Biochemist: Which surface of the target does this minibinder cover?

Structural biologist: Mostly the exposed side of a helix on the enamine deaminase RidA from Pseudomonadota, together with nearby loops and part of a neighboring helix. The binder lays its beta sheet across that patch. Every structure and outcome here is computed rather than measured.

Biochemist: The target sequence is: MMQYLDPERLPAPAGPYSQATRVSGPGEWLHISGQVGVNMDGTTPAAFEAQAELAWGYLAQALEAAGMDMGHVVKTTTYLVARADAAAMRAIRLRHLGAHRPASTLVLVAGLLDPAWKIEVEAVAFRPGGTH

The starting binder, 69 residues long, is: SDYLNYTALVARFKDEKKARELVERLKKDKAVRAVELFFDPDTKEYAVAPAVRNEAKERIIALYKEIDQ

Predicted starting complex, target first:
């Protein structure tokens, strides 16, 4: 079972996320490596929006391969290089998450492993299971 | 995949009142899945970032222009 927690002694969330997501009971965990905006052919699009669409789309593909969807996501962590890109990233994230509000980290970093990369996003997901 | 039915859009405003007016109108719009508002301290702009149904994209862009007037 997954629960959104916004403890009274923490500030109210400044966006569509929860301060914590609590998971209990049996099920399957999925840890998704950081996804970057690189095409399957190895090329990197110049535009941020194109890279963010790829990275978030790859999260969706990793979930699908595990029999999950975005509603199973417990936590996301997003790494950006430029503050100006946060608006587009947030809108693309809302496409995927809809009303689902997992725990979230969004930070600016000095750079990603390749200087052409403008976004990296990782996630942890949980699907409730059956009996023991 | 449900996310394929939506488009990410962004509008930026220097004027906080315009940005907040747009947010309130987007929250009432059935084609809008969700919307964020935040302030960019580098550009001194308020960014309005919704996800909207694909078929509503041009109508929502027209709303941006209406608010910006």
């Amino acid at each position: 079972m997954m629960q959104y927690l916004d403890p009274e002694r923490l500030p109210a969330p400044a966006g569509p996320y929860s301060q914590a997501t609590r998971v209990s009971g049996p099920g399957e965990w999925l840890h998704i490596s950081g996804q970057v905006g690189v095409n399957m052919d190895g090329t990197t699009p110049a535009a941020f929006e194109a890279q963010a669409e790829l990275a978030w789309g790859y999260l969706a593909q990793a979930l699908e391969a595990a029999g999950m969807d975005m509603g199973h996501v417990v936590k996301t962590t997003t790494y950006l290089v430029a503050r100006a890109d946060a608006a587009a990233m947030r809108a693309i994230r809302l496409r995927h998450l809809g009303a689902h509000r997992p725990a979230s980290t969004l930070v600016l970093v000095a750079g990603l492993l390749d200087p052409a990369w403008k976004i990296e996003v990782e996630a942890v997901a949980f699907r409730p299971g059956g009996t023991h | 995949s449900d996310y394929l039915n939506y488009t990410a859009l962004v509008a930026r405003f220097k004027d906080e009142k315009k940005a907040r007016e747009l947010v309130e109108r987007l929250k009432k719009d059935k084609a809008v899945r969700a919307v964020e508002l935040f302030f960019d301290p580098d550009t001194k702009e308020y960014a309005v970032a919704p996800a909207v149904r694909n078929e509503a994209k041009e109508r929502i862009i027209a709303l941006y222009k209406e608010i910006d007037q």

What happens with Y3W+P50Y in the binder?

Structural biologist: Y3, in a loop, rests against RidA's A60, R95 and H96 and makes a backbone hydrogen bond to R95. P50, in strand 4, only grazes target A91. The design ranks far higher and becomes the parent, the basis for subsequent mutations. W3 keeps the tyrosine's partners, and Y50 brushes target A91 and L94. Elsewhere, binder A49 gains contact with target R90, while binder Y6, R12 and F38 lose some contact. A larger ring at 3 or a more regular strand without proline at 50 could help, but the pair cannot tell us which.

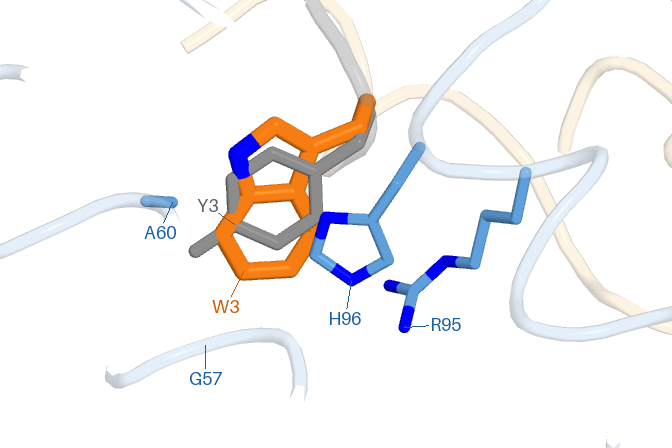
Y3W beside target G57, A60, R95 and H96, with the old side chain gray, the new one orange and target residues blue. The close-ups each come from a single predicted structure, whose polar contacts are dashed; the text goes by what most predictions agree on, which may be fewer bonds.

Biochemist: What about R33S+A49Q?

Structural biologist: R33, in strand 2, hydrogen-bonds to the backbone of RidA's R95 and lies against R95 and G98. A49, in strand 4, meets target R90 and A91. This ranks far lower than the parent, and the binder has no reliable placement. Serine probably cannot reach as arginine does, and glutamine may crowd the helix.

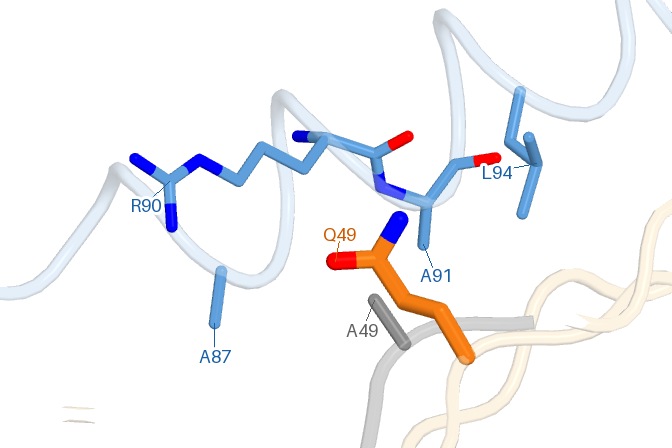
A49Q with target A87, R90, A91 and L94.

Biochemist: And W3N+A34Y?

Structural biologist: W3 covers RidA's A60, R95 and H96, while A34, in strand 2, touches its L94 and G98. The pair ranks far lower. The predicted complex is too uncertain to read contacts from, but asparagine offers much less packing surface, and tyrosine may not fit where alanine sits.

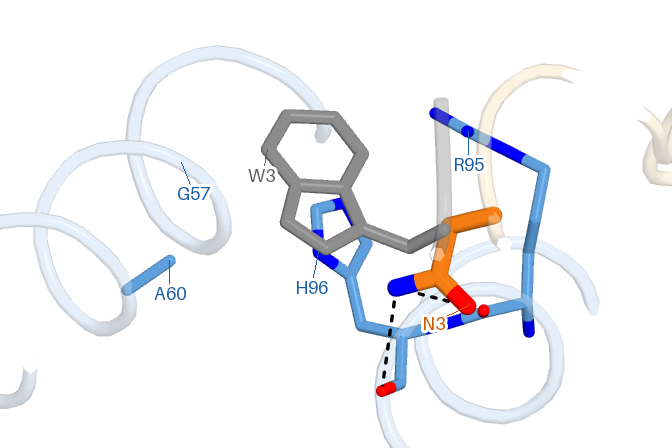
W3N near target G57, A60, R95 and H96.

Biochemist: How does E36Y+A51G fare?

Structural biologist: E36, in a loop, forms salt bridges with RidA's R90 and R93 and leans on its P16. A51, in strand 4, sits against target L94 and R95. The result ranks far lower, with no dependable binding arrangement. Tyrosine cannot supply the charge that complements those arginines, while glycine removes a packing methyl group and may loosen the strand. Either could be responsible.

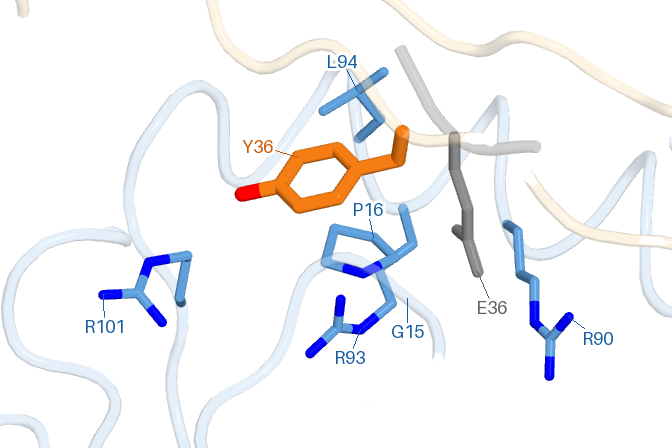
E36Y among target P16, R90, R93 and L94.

Biochemist: What does A49Q do alone?

Structural biologist: It replaces the methyl group facing RidA's R90 and A91, and the design ranks far lower. No convincing complex emerges, so this mutation is damaging even without R33S. The sheet probably lies too close to the helix here for a long polar side chain.

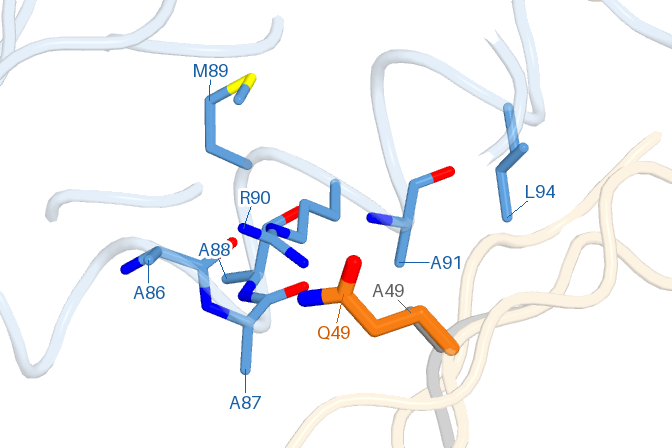
A49Q laid onto the parent's pose, with target A87, R90, A91 and L94.

Biochemist: And W3S+A8I?

Structural biologist: W3 lies on RidA's A60, R95 and H96, and A8, in strand 1, nestles against its A91, I92 and R95. Together the mutations rank far lower, leaving the binder's position unresolved. Serine gives up the aromatic surface, and branched isoleucine may push the sheet off the helix.

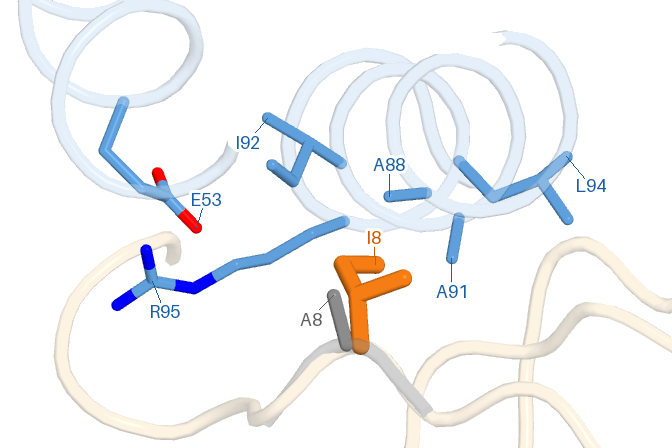
A8I superimposed on the parent's pose, near target A91, I92, L94 and R95.

Biochemist: What comes of A31S+P41I?

Structural biologist: Both are loop positions. A31 has no consistent target contact, and P41 touches RidA's R83. This design ranks higher and becomes the parent. S31 still has no steady partner, I41 stays against R83, and binder R33 gains a hydrogen bond to the backbone of target H96. Isoleucine may suit the arginine's hydrocarbon stem, or either loop may settle differently, so neither mutation can take sole credit.

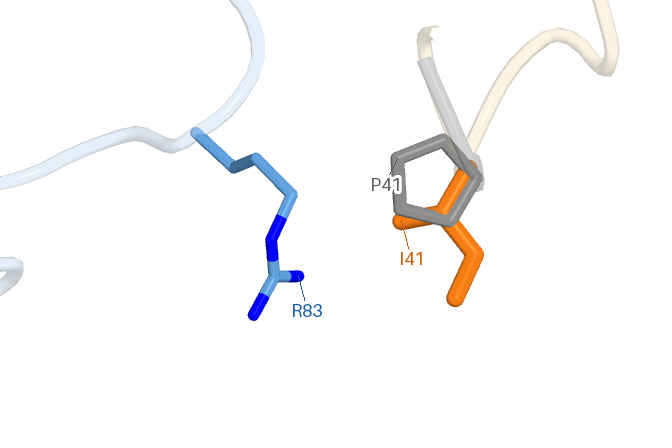
P41I next to target R83.

Biochemist: What about A49P?

Structural biologist: A49 is still tucked against RidA's R90 and A91. With proline the design ranks higher, and the mutation is carried forward. P49 touches the same residues, so the contacts alone don't explain the gain. Unlike glutamine, proline is compact and nonpolar, and it may fill the gap snugly while stiffening the backbone.

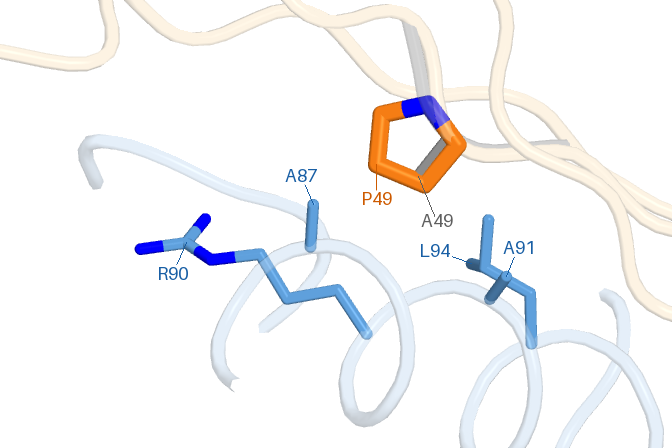
A49P facing target A87, R90, A91 and L94.

Biochemist: How about A34V+F38L?

Structural biologist: A34 contacts RidA's L94 and G98, and F38, in strand 3, lies over its A87 and R90. The combination ranks far lower. L38 keeps those partners, but V34 only skims L94. Binder R33 shifts its bonding from target H96 toward L94, and new contacts from binder V10 and V35 apparently don't compensate. Valine's branching may disturb the fit, and leucine lacks the flat face that phenylalanine offers R90.

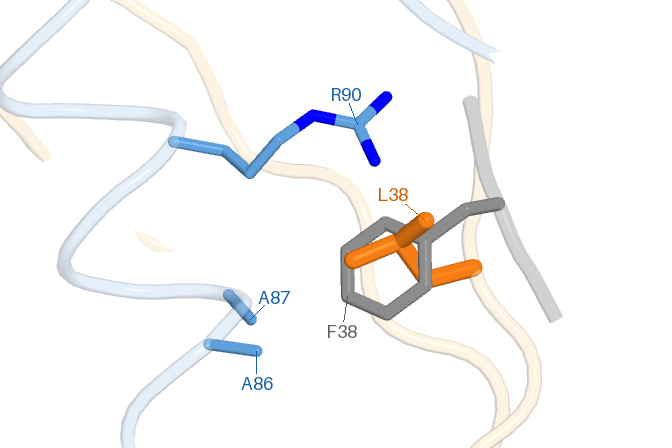
F38L beside target A86, A87 and R90.

Biochemist: And Y50L?

Structural biologist: Y50 makes only glancing contact with RidA's A91 and L94. The design ranks about the same, so the parent keeps tyrosine. Leucine touches those residues just as lightly, suggesting that the aromatic ring adds little here.

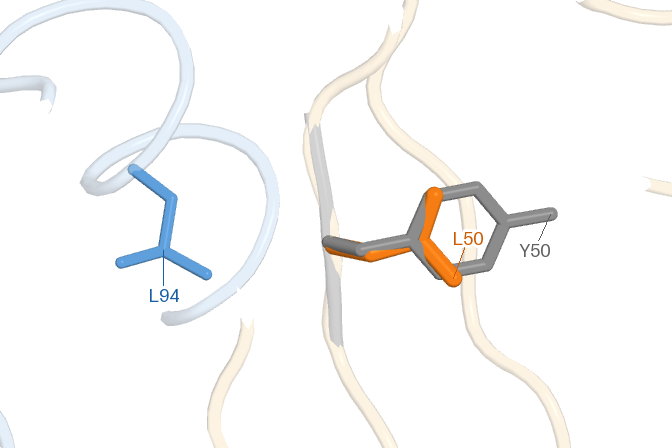
Y50L near target L94.

Biochemist: What happens with A34M+F38W?

Structural biologist: Again, A34 meets RidA's L94 and G98, and F38 its A87 and R90. This one ranks lower. The larger side chains reach farther, M34 to target A99 and W38 to target A86. However, binder E36 loses its salt bridge to R93, and binder R33 its hydrogen bond to H96. The added bulk seems to buy packing at the expense of polar interactions.

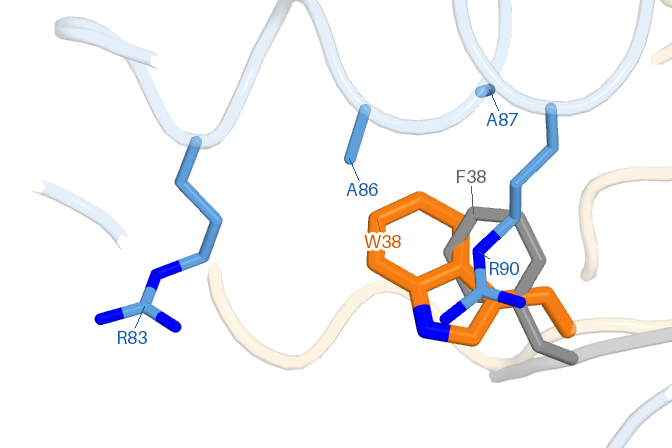
F38W with target R83, A86, A87 and R90.

Biochemist: What about A8I by itself?

Structural biologist: A8 points into the patch formed by RidA's A91, I92 and R95. Isoleucine ranks far lower and yields no trustworthy placement, even with binder W3 intact. There is probably room for little more than a methyl group.

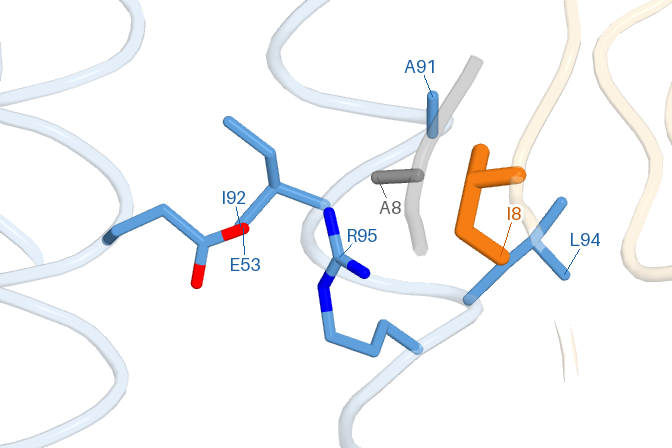
A8I among target E53, A91, I92, L94 and R95.

Biochemist: And L9V+R33E?

Structural biologist: L9, in strand 1, scarcely reaches RidA's A91. R33 hydrogen-bonds to the target backbone at R95 and H96 and rests on R95 and G98. The design ranks far lower. V9 remains marginal, while E33 keeps G98 but bonds to the backbone of target A99 instead, and binder A34 loses contact with G98. Carbonyl oxygens exposed at a helix's end should favor arginine over glutamate, though L9V may also contribute.

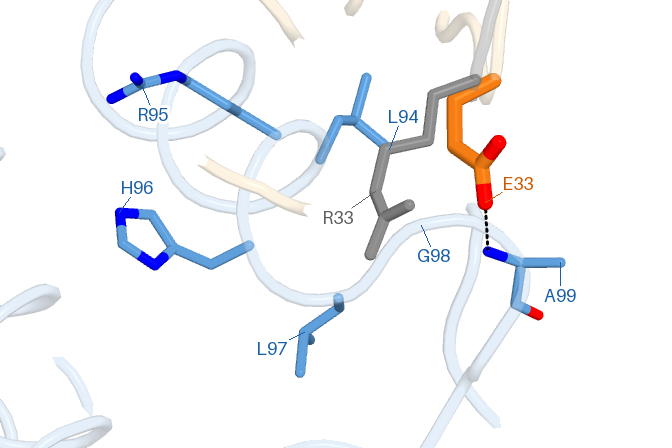
R33E beside target R95, H96, G98 and A99.

Biochemist: How does F38E+Y50F do?

Structural biologist: F38 covers RidA's A87 and R90, whereas Y50 just brushes its A91 and L94. It ranks far lower, without a well-defined complex. Since position 50 tolerates leucine, F38E is the likelier cause. Even beside an arginine, this spot seems to need nonpolar surface more than negative charge.

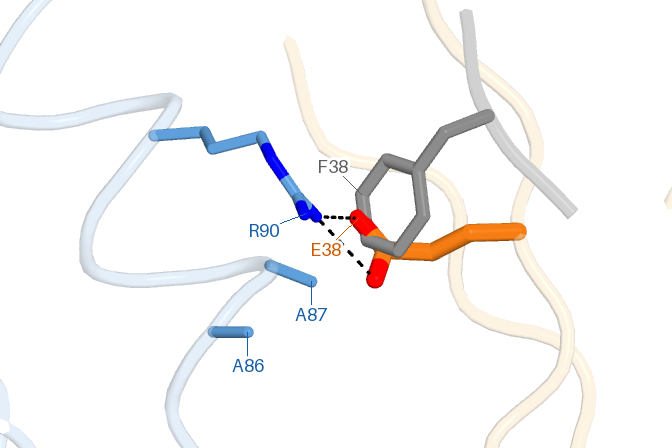
F38E near target A86, A87 and R90.

Biochemist: What if W3Y restores the original residue?

Structural biologist: In this parent, W3 touches RidA's G57, A60, R95 and H96. The ranking is essentially unchanged, and tryptophan stays. Y3 loses G57 and A60 but retains R95, H96 and the backbone hydrogen bond. Either ring appears adequate, which hints that replacing binder P50 matters more in Y3W+P50Y, although the background now differs.

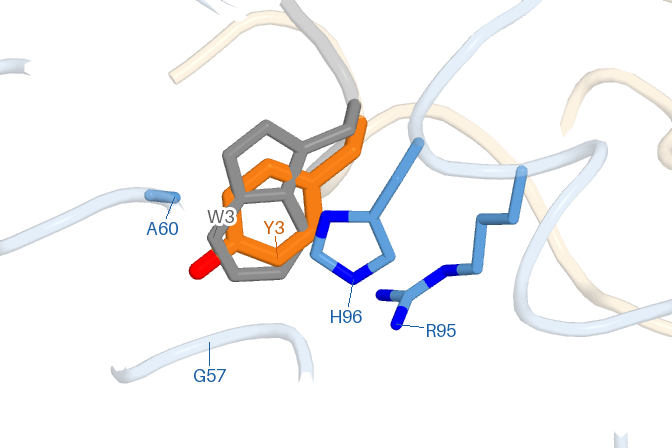
W3Y with target G57, A60, R95 and H96.

Biochemist: And E36D+D42W?

Structural biologist: E36 pairs with RidA's R90 and R93 and touches its P16, while D42, in a loop, forms a salt bridge with its R83. These mutations rank far lower. D36 holds P16 and the R90 bridge but misses R93, and W42 lies against R83 with no charge to offer. Binder R33 also loses its bond to H96. Poorer charge pairing is the likely cause, though the mutations' shares are unknown.

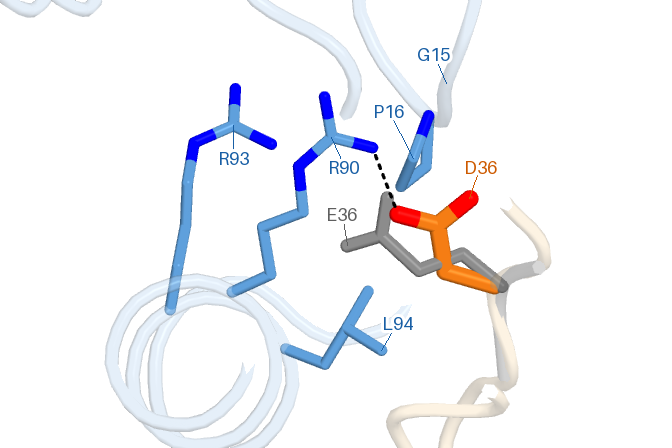
E36D among target G15, P16, R90, R93 and L94.

Biochemist: What about A8Y+I41Y?

Structural biologist: A8 sits against RidA's A91, I92 and R95, and I41 against its R83. The design ranks far lower, and the binder docks differently. Y8 now meets target R90 and A91, while Y41 has no lasting contact. As with isoleucine, bulk at position 8 probably prevents the original close approach.

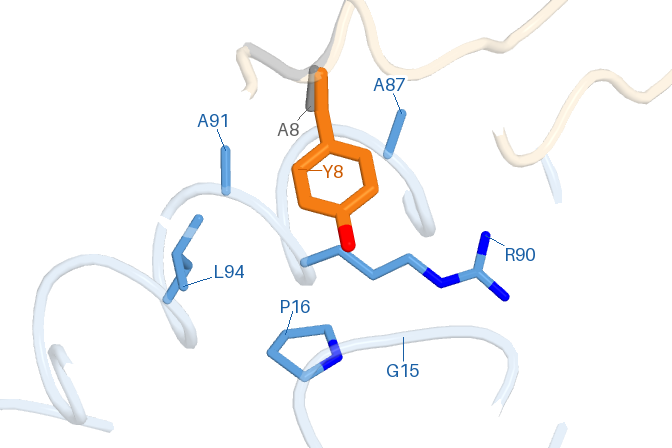
A8Y with the old binder laid onto the new pose, near target P16, A87, R90, A91 and L94.

Biochemist: How does R33T compare?

Structural biologist: R33 reaches the backbone of RidA's R95 and H96 and also contacts G98. Threonine ranks lower. It preserves only the G98 contact, presumably because it is too short to donate hydrogen bonds to the end of the helix.

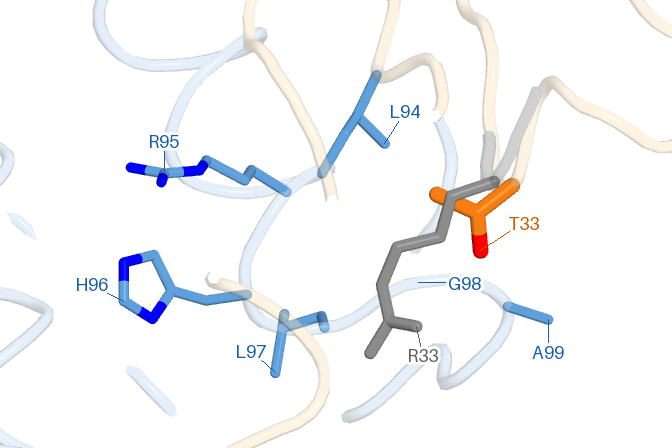
R33T beside target R95, H96, G98 and A99.

Biochemist: And L4A?

Structural biologist: L4 is a loop residue in light contact with RidA's R95. With alanine, the design ranks far lower. A4 has no steady target contact, binder W3 loses target G57, and binder E36 loses its bridge to R93. Leucine's slight direct contact hardly explains so large a drop, so it may support the binder's own structure.

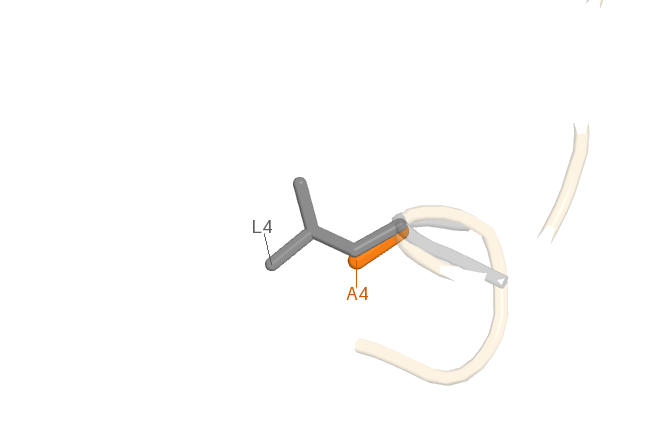
L4A with the old binder laid onto the new pose and no target residue close enough to draw.

Biochemist: Which design is best overall?

Structural biologist: The one carrying Y3W+A31S+P41I+A49P+P50Y. It ranks far higher than the start, and its interface is predicted with confidence.

Its sequence is: SDWLNYTALVARFKDEKKARELVERLKKDKSVRAVELFFDIDTKEYAVPYAVRNEAKERIIALYKEIDQ

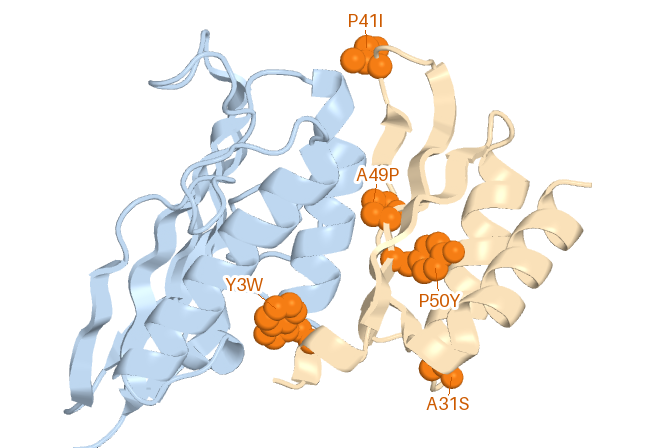
The whole final complex, with the target pale blue, the binder pale orange and side chains that differ from the start as orange spheres.

Biochemist: So what does this target want from a binder?

Structural biologist: The predictions favor a sheet lying close against RidA's helix around A91 and L94, with compact side chains: alanine at binder position 8, proline at 49, and probably alanine at 34 and 51. Aromatic residues flank that center, with tryptophan or tyrosine at 3 against target R95 and H96, and phenylalanine at 38 over target A87 and R90.

Around the rim, they favor arginine at 33 for the backbone at the helix's end, glutamate at 36 for target R90 and R93, and aspartate at 42, beside isoleucine at 41, for target R83. The evidence for binder positions 34, 36, 38, 41, 42 and 51 comes only from paired mutations, so it is less certain. Leucine at 4 is worth keeping despite its slight contact, and 50 accepts tyrosine or leucine. The changes to avoid are long or branched side chains in the close-fitting center, small polar replacements for the flanking rings, and shortening, neutralizing or reversing the charged residues at the rim.